# Editing a minibinder against ribonuclease P protein

The target is the ribonuclease P protein component from Acidobacteriota.

Target sequence: MPKSISLRKSQEFRTVYEKGKRLDGHFITVFVSPNHLDCHRLGITASRKVSLRAVDRNRLKRLIRETFRLSEIVVSSTEKRYDWVINVKRSLLKVKLADSLKDFQRLISCLAIEEESKTYQAGQEKP

Starting binder: MSAFEREREENMERLRKEGLEGEAKVFRVLFKGVFRQLAKNGEEITPERVGDQAQEVVKEIFDN

Predicted complex (target, then binder):
């Protein structure tokens, strides 16, 4: 099992928000920015607009960490290592792990497909 | 063509013939994801196992 690595510094989050690709799901928004590390890193944002209760926000963060951990196959399908920032939406409050998994895994499959498309095009020589 | 490449292509072709283009594209990327995960875990890697696990995830993503 890969070690859980968290984004810690505000600048790390800001870099992902500013330079990363945005992927919109039903329950989450995922921002991804390639890193030059040998591992993926994860940061999670649960705004007070989602819930004023810290217990709710912490529960949602736990749900997203579990989602990420259980998505190893899909995450391993990407060519690059990424810094991931996941913003939870209010709609996540009312759903379970299975819904979160489906949303996340769909978004990351799309990312992996896009990567392969770009690699194929980049592998061709230009006149 | 390797046995792994053959397994991948056969599954993708079956999905395409059923009109499941989106699933075929997802299967392709998940095939290598499964391979990498099995290798990382030190598990036995066979074409059938990789294909079966990739298909399982495709079904989960596209599940009704």
């Amino acid at each position: 099992m890969p070690k859980s690595i968290s984004l810690r510094k505000s600048q790390e989050f800001r870099t992902v928000y500013e330079k990363g690709k945005r992927l919109d799901g039903h329950f989450i928004t995922v921002f991804v920015s390639p890193n030059h590390l040998d591992c993926h890193r994860l940061g999670i944002t649960a705004s007070r607009k989602v819930s004023l209760r810290a217990v709710d926000r912490n529960r949602l963060k736990r749900l997203i960490r579990e989602t990420f951990r259980l998505s190893e196959i899909v995450v391993s399908s990407t060519e690059k290592r990424y810094d991931w920032v996941i913003n939870v939406k209010r709609s996540l409050l009312k759903v379970k792990l299975a819904d979160s998994l489906k949303d996340f895994q769909r978004l990351i499959s799309c990312l992996a497909i896009e990567e392969e498309s770009k690699t194929y095009q980049a592998g061709q020589e230009k006149p | 063509m390797s046995a792994f490449e053959r397994e991948r292509e056969e599954n993708m072709e079956r999905l395409r013939k059923e009109g499941l283009e989106g699933e075929a594209k997802v299967f392709r990327v998940l095939f290598k994801g499964v391979f990498r995960q099995l290798a990382k875990n030190g598990e036995e890697i066979t074409p059938e196992r990789v294909g079966d696990q990739a298909q399982e995830v495709v079904k989960e993503i596209f599940d009704n």

Every structure and outcome here is a computed prediction, and none was measured in a laboratory.

## 1. K32H/E60W

Binder Lys32, in helix 2, forms salt bridges with target Glu79 and Glu116, while Glu60, in helix 3, grazes target Lys102 and Gln105. What happens with histidine and tryptophan in their places?

Prediction: The mutant scores far below the starting design, which remains the running best. The binder sits differently: His32 hydrogen-bonds to and rests against Glu116, and Trp60 has no stable contact. Mostly uncharged histidine probably replaces lysine poorly between two acids, though either edit could be responsible.

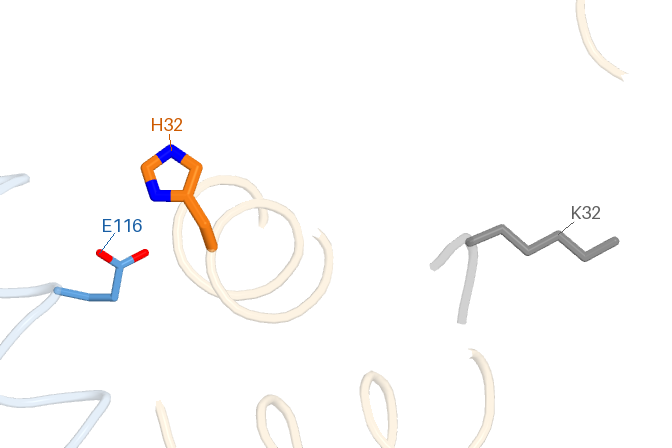
K32H near target Glu116, with the earlier binder overlaid on the mutant's pose, the old side chain in gray, the new in orange and target residues in blue. Here and below, any dashes link polar atoms that lie close in one sampled model; the discussion ignores those that don't recur across predictions.

## 2. R28E

Binder Arg28, in helix 2, makes a salt bridge with target Glu116. What does reversing its charge do?

Prediction: Predicted affinity decreases sharply, and the binder can no longer be placed reliably. The likely cause is that an attractive pair becomes two repelling acids.

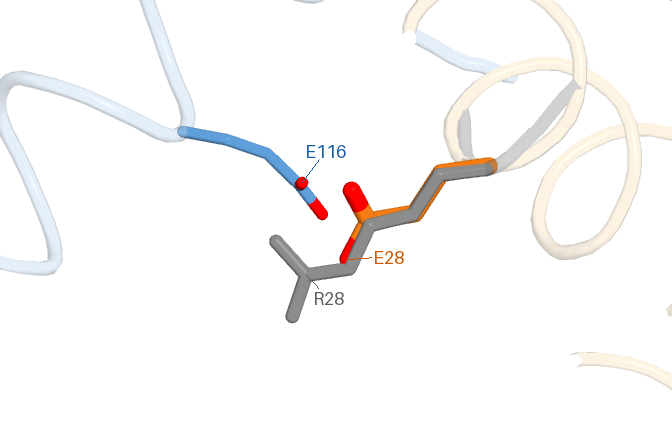
R28E overlaid on the earlier pose, beside target Glu116.

## 3. G33Y/R36N

In binder helix 2, Gly33 brushes target Ile73, Ser76 and Ser77. Arg36 lies against target Ser76, hydrogen-bonds to the backbone of Ser76 and Thr78, and pairs with Glu79. How do tyrosine and asparagine fare here?

Prediction: The pair is expected to hurt greatly, and no dependable binding arrangement emerges. Tyrosine may crowd the target helix, while asparagine lacks arginine's reach and charge.

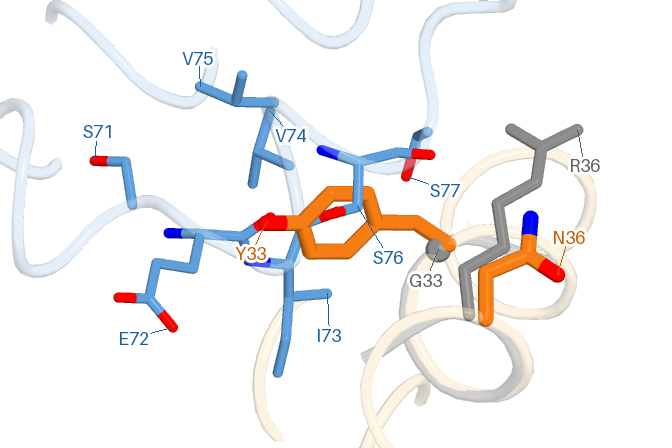
G33Y/R36N overlaid on the earlier pose, with target Ser71 through Ser77.

## 4. V26S/Q37W

Binder Val26, in helix 2, rests on target Ser109. Further along, Gln37 hydrogen-bonds to target Glu72 and Ser76 and lies against Glu72 and Ile73. What follows from a small polar residue at 26 and a large aromatic at 37?

Prediction: This mutant falls far below the running best, with its position on the target uncertain. Serine offers less nonpolar surface, and tryptophan may be too bulky to reproduce glutamine's hydrogen bonds.

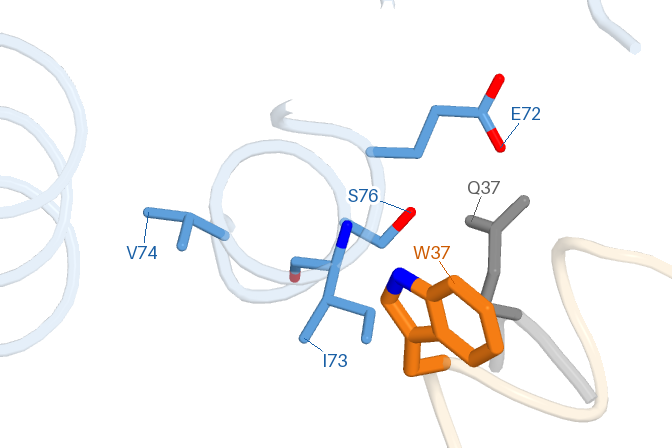
Q37W overlaid on the earlier pose, with target Glu72, Ile73, Val74 and Ser76.

## 5. R28Q/K32R

Binder Arg28 and Lys32 both pair with target Glu116, and Lys32 also reaches Glu79. What if the first becomes neutral and the second becomes arginine?

Prediction: Affinity is expected to drop steeply, and the binder finds no convincing placement. Losing the charge at 28 could be enough, so this says little about arginine at 32 alone.

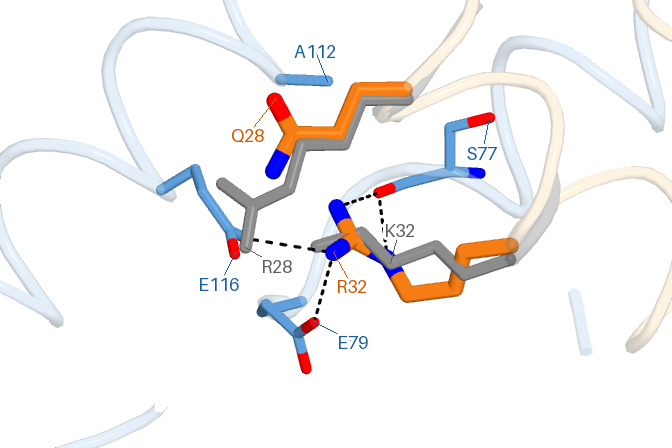
R28Q/K32R with target Ser77, Glu79, Ala112 and Glu116.

## 6. K32I/E60D

Binder Lys32 spans target Glu79 and Glu116, and Glu60 lightly touches target Lys102 and Gln105. How does a hydrophobic residue at 32 combine with a shorter acid at 60?

Prediction: Together they are expected to reduce affinity greatly. Ile32 makes no lasting contact, and Asp60 only grazes Lys102. The two lost salt bridges are the more plausible cause.

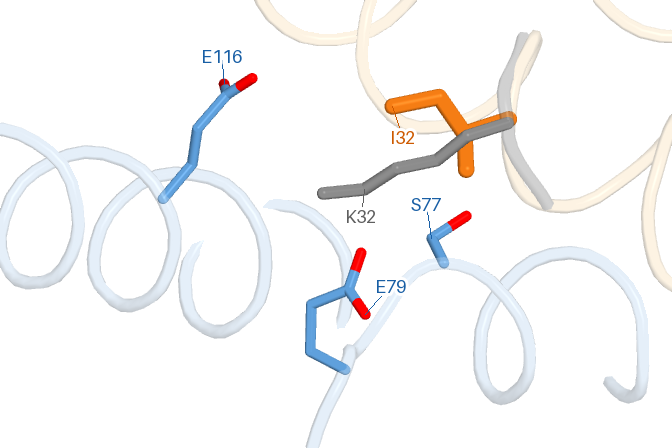
K32I with target Ser77, Glu79 and Glu116.

## 7. G33F/E60T

Binder Gly33 skims target Ile73, Ser76 and Ser77, as Glu60 does Lys102 and Gln105. What do phenylalanine and threonine bring to these light contacts?

Prediction: The mutant scores far lower, and its docking is unresolved. Both mutants with a ring at 33 have now fared badly, hinting at little room there, although each carries a second edit.

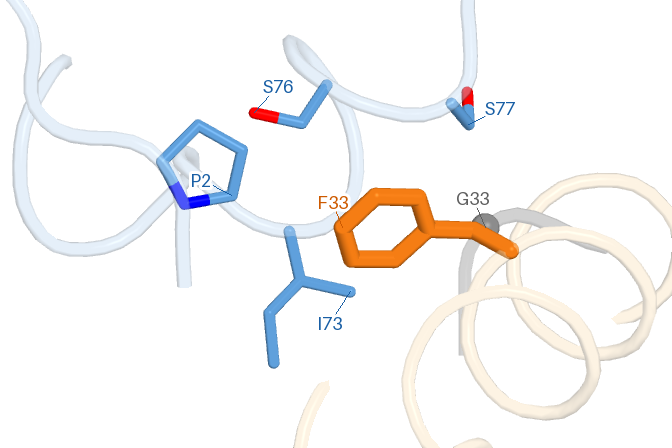
G33F with target Pro2, Ile73, Ser76 and Ser77.

## 8. K40F/I61V

Binder Lys40, in helix 2, has no consistent target partner. Ile61, in helix 3, nestles against target Gln105 and Arg106. What comes of adding a ring at 40 and trimming 61?

Prediction: Predicted affinity decreases, and the binder shifts. Phe40 just brushes target Tyr120, while Val61 has no stable contact. Valine may be too short to hold helix 3 against the target, or the ring may favor the shift.

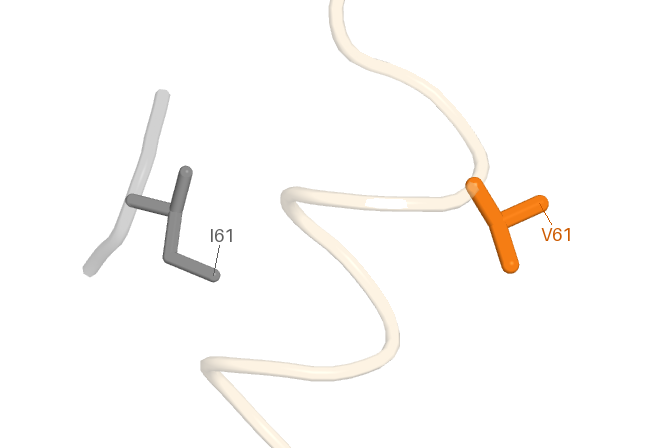
I61V with the earlier binder overlaid on the mutant's pose and no target residue near enough to draw.

## 9. K32D

Binder Lys32 pairs with target Glu79 and Glu116. What does aspartate do here as the only edit?

Prediction: It is expected to hurt severely, leaving no trustworthy arrangement of the complex. This isolates position 32, where a negative charge presumably repels both glutamates as well as forfeiting their salt bridges.

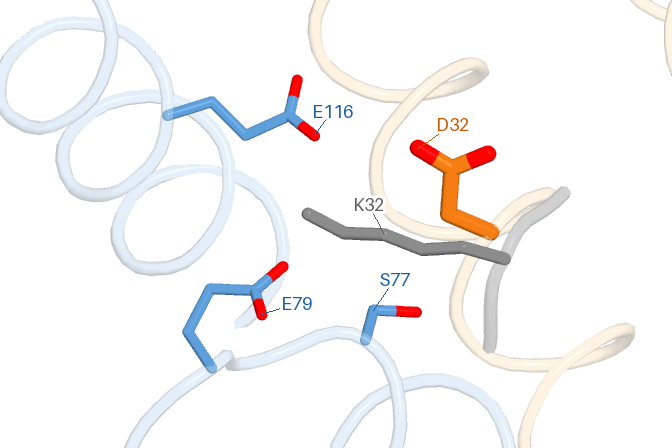
K32D overlaid on the earlier pose, with target Ser77, Glu79 and Glu116.

## 10. K32E/Q37Y

Binder Lys32 bridges target Glu79 and Glu116, while Gln37 contacts target Glu72, Ile73 and Ser76. How do a longer acid and a tyrosine compare?

Prediction: They score far below the running best, and the binder's location is unclear. Repulsion at 32 could account for this, so tyrosine's share is unknown.

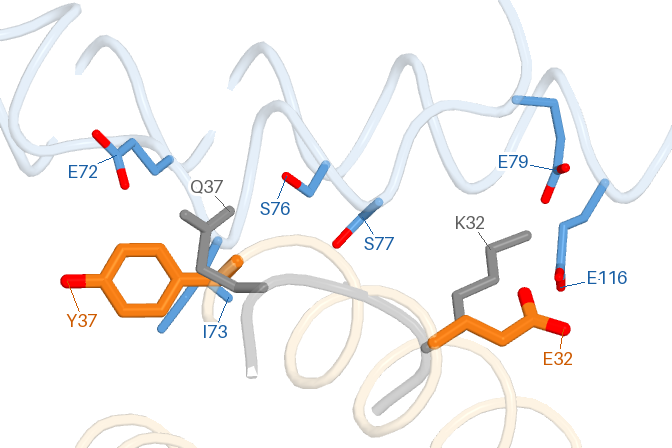
K32E/Q37Y overlaid on the earlier pose, with target Glu72, Ile73, Ser76, Ser77, Glu79 and Glu116.

## 11. Q53H

Binder Gln53, in helix 3, makes only glancing contact with target Ile73. What is the effect of histidine?

Prediction: Modelled affinity falls by a wide margin. His53 has no persistent target contact, and binder Lys32 gains packing against target Glu79. These small differences do not explain so large a drop.

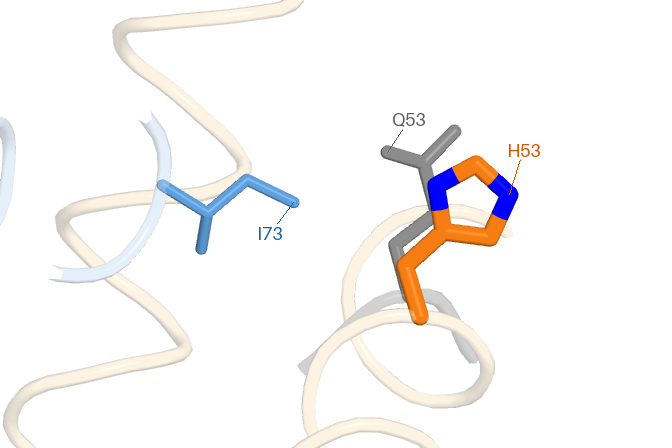
Q53H beside target Ile73.

## 12. D63A

Binder Asp63, in the loop near the chain's end, makes a backbone hydrogen bond to target Lys102. What happens when it becomes alanine?

Prediction: The edit is expected to enhance affinity, and this mutant becomes the running best. Ala63 keeps the backbone bond, so the contacts do not explain the gain. Shedding a negative charge may suit a partly acidic target surface.

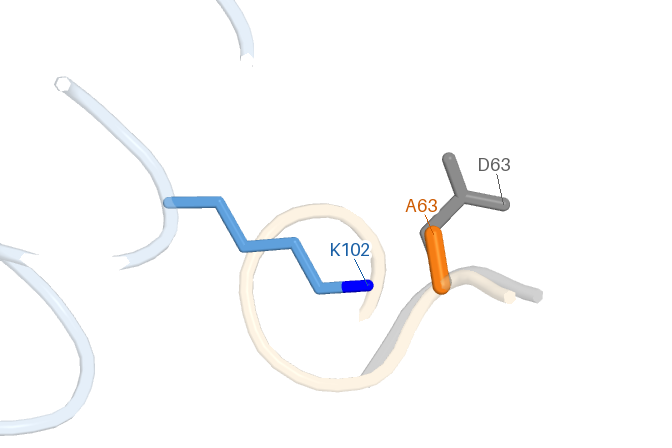
D63A beside target Lys102.

## 13. G33T/R36K

The running best now carries D63A. Its Gly33 skims target Ile73, Ser76 and Ser77, and its Arg36 engages target Ser76, Thr78 and Glu79. What about threonine and lysine?

Prediction: Predicted affinity decreases greatly, with no reliable placement. Branched threonine may crowd the interface, and lysine keeps the charge but lacks arginine's broad hydrogen-bonding group. Neither edit can be blamed alone.

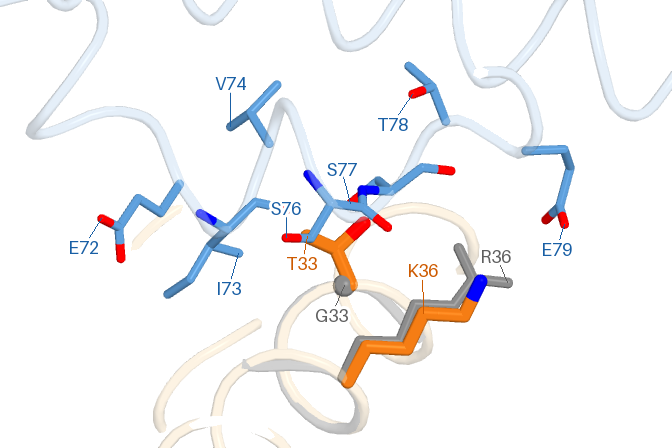
G33T/R36K overlaid on the earlier pose, with target Glu72, Ile73, Val74 and Ser76 through Glu79.

## 14. L30F/K32D

Binder Leu30, in helix 2, sits against target Val74, and Lys32 pairs with target Glu79 and Glu116. How does phenylalanine at 30 combine with aspartate at 32?

Prediction: The mutant lands far below the running best, without a well-defined complex. K32D alone behaves similarly, so phenylalanine offers no evident rescue and its own effect stays hidden.

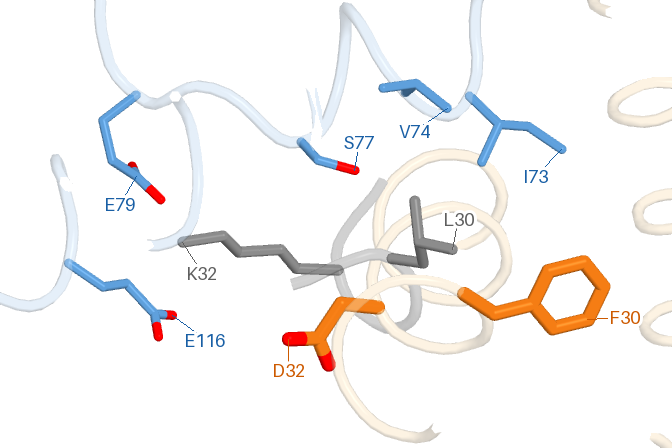
L30F/K32D overlaid on the earlier pose, with target Ile73, Val74, Ser77, Glu79 and Glu116.

## 15. N41R/Q53N

Binder Asn41, in helix 2, has no regular target contact, and Gln53 grazes target Ile73. What do arginine and asparagine change?

Prediction: Predicted affinity increases, and both edits join D63A in the running best. Arg41 forms a salt bridge with target Glu72, Asn53 makes no lasting contact, and binder Gln37 loses its hydrogen bond to target Ser76. The new charge pair is the likeliest benefit, though it is not tested alone. Since Asn53 and His53 both lose touch with Ile73, that loss probably does not explain histidine's result.

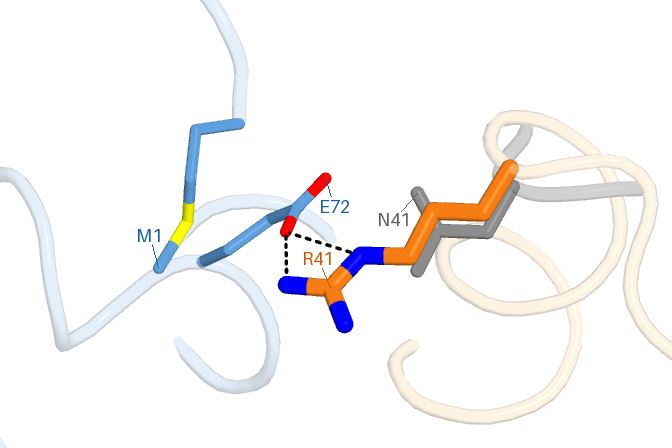
N41R with target Met1 and Glu72.

## 16. V34A/E60N

Binder Val34, in helix 2, leans on target Ile73, while Glu60 brushes target Lys102 and Gln105. What follows from a smaller side chain at 34 and a neutral one at 60?

Prediction: The pair is expected to help, and both edits are kept. Ala34 still meets Ile73, Asn60 keeps the same light contacts, and binder Leu30 now also reaches Ile73. Alanine may let the helices settle closer, but the edit at 60 could also contribute.

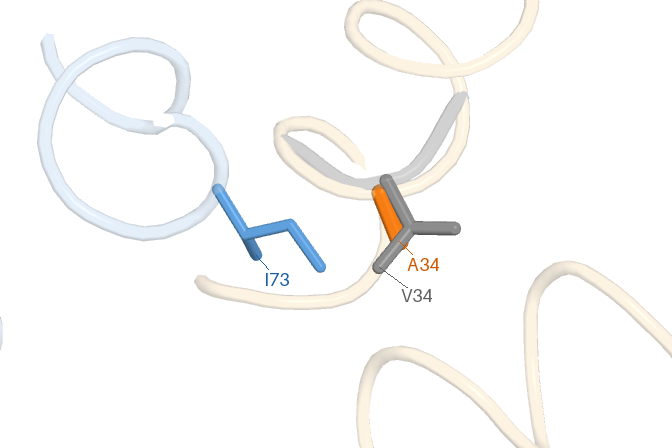
V34A beside target Ile73.

## What this target wants from a binder

The best design overall carries V34A/N41R/Q53N/E60N/D63A and scores far above the start, with a confidently predicted interface.

Final binder: MSAFEREREENMERLRKEGLEGEAKVFRVLFKGAFRQLAKRGEEITPERVGDNAQEVVKNIFAN

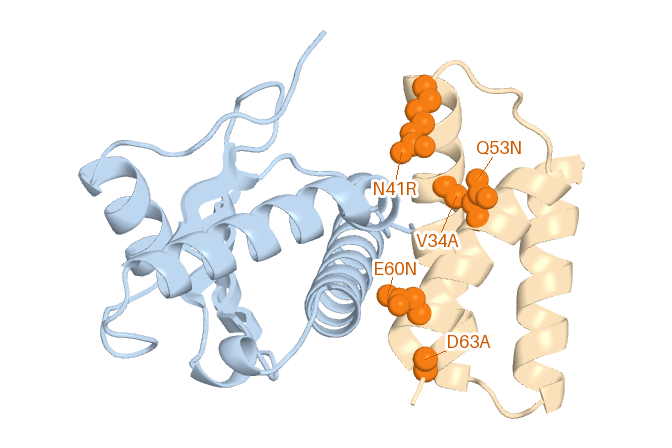
The final complex, with the target in pale blue, the binder in pale orange and side chains that differ from the start as orange spheres.

The predictions favor positive charges along binder helix 2, facing the target's glutamates. Arg28 pairs with Glu116, Lys32 with Glu79 and Glu116, and Arg36 with Glu79. In the final design, both Lys40 and Arg41 pair with Glu72. The clearest warning is against acids at 28 or 32, each of which greatly reduces predicted affinity by itself.

Between these charges, the predictions favor small to medium nonpolar side chains. Binder Leu30, Ala34 and Val57 gather around target Ile73, with Leu30 also covering Val74. Binder Val26 rests on target Ser109, Val29 on Ala112 and Ile113, and Ile61 on Gln105 and Arg106. Binder Gln37 adds a hydrogen bond to target Glu72, and alanine at 63 keeps a backbone bond to target Lys102 while scoring above aspartate.

Histidine at binder position 53 is disfavored, for reasons the contacts leave open. Enlarging Gly33, replacing Arg36, putting an aromatic ring at 37 and shortening Ile61 also look unfavorable, but these are softer warnings because each appears only alongside another edit.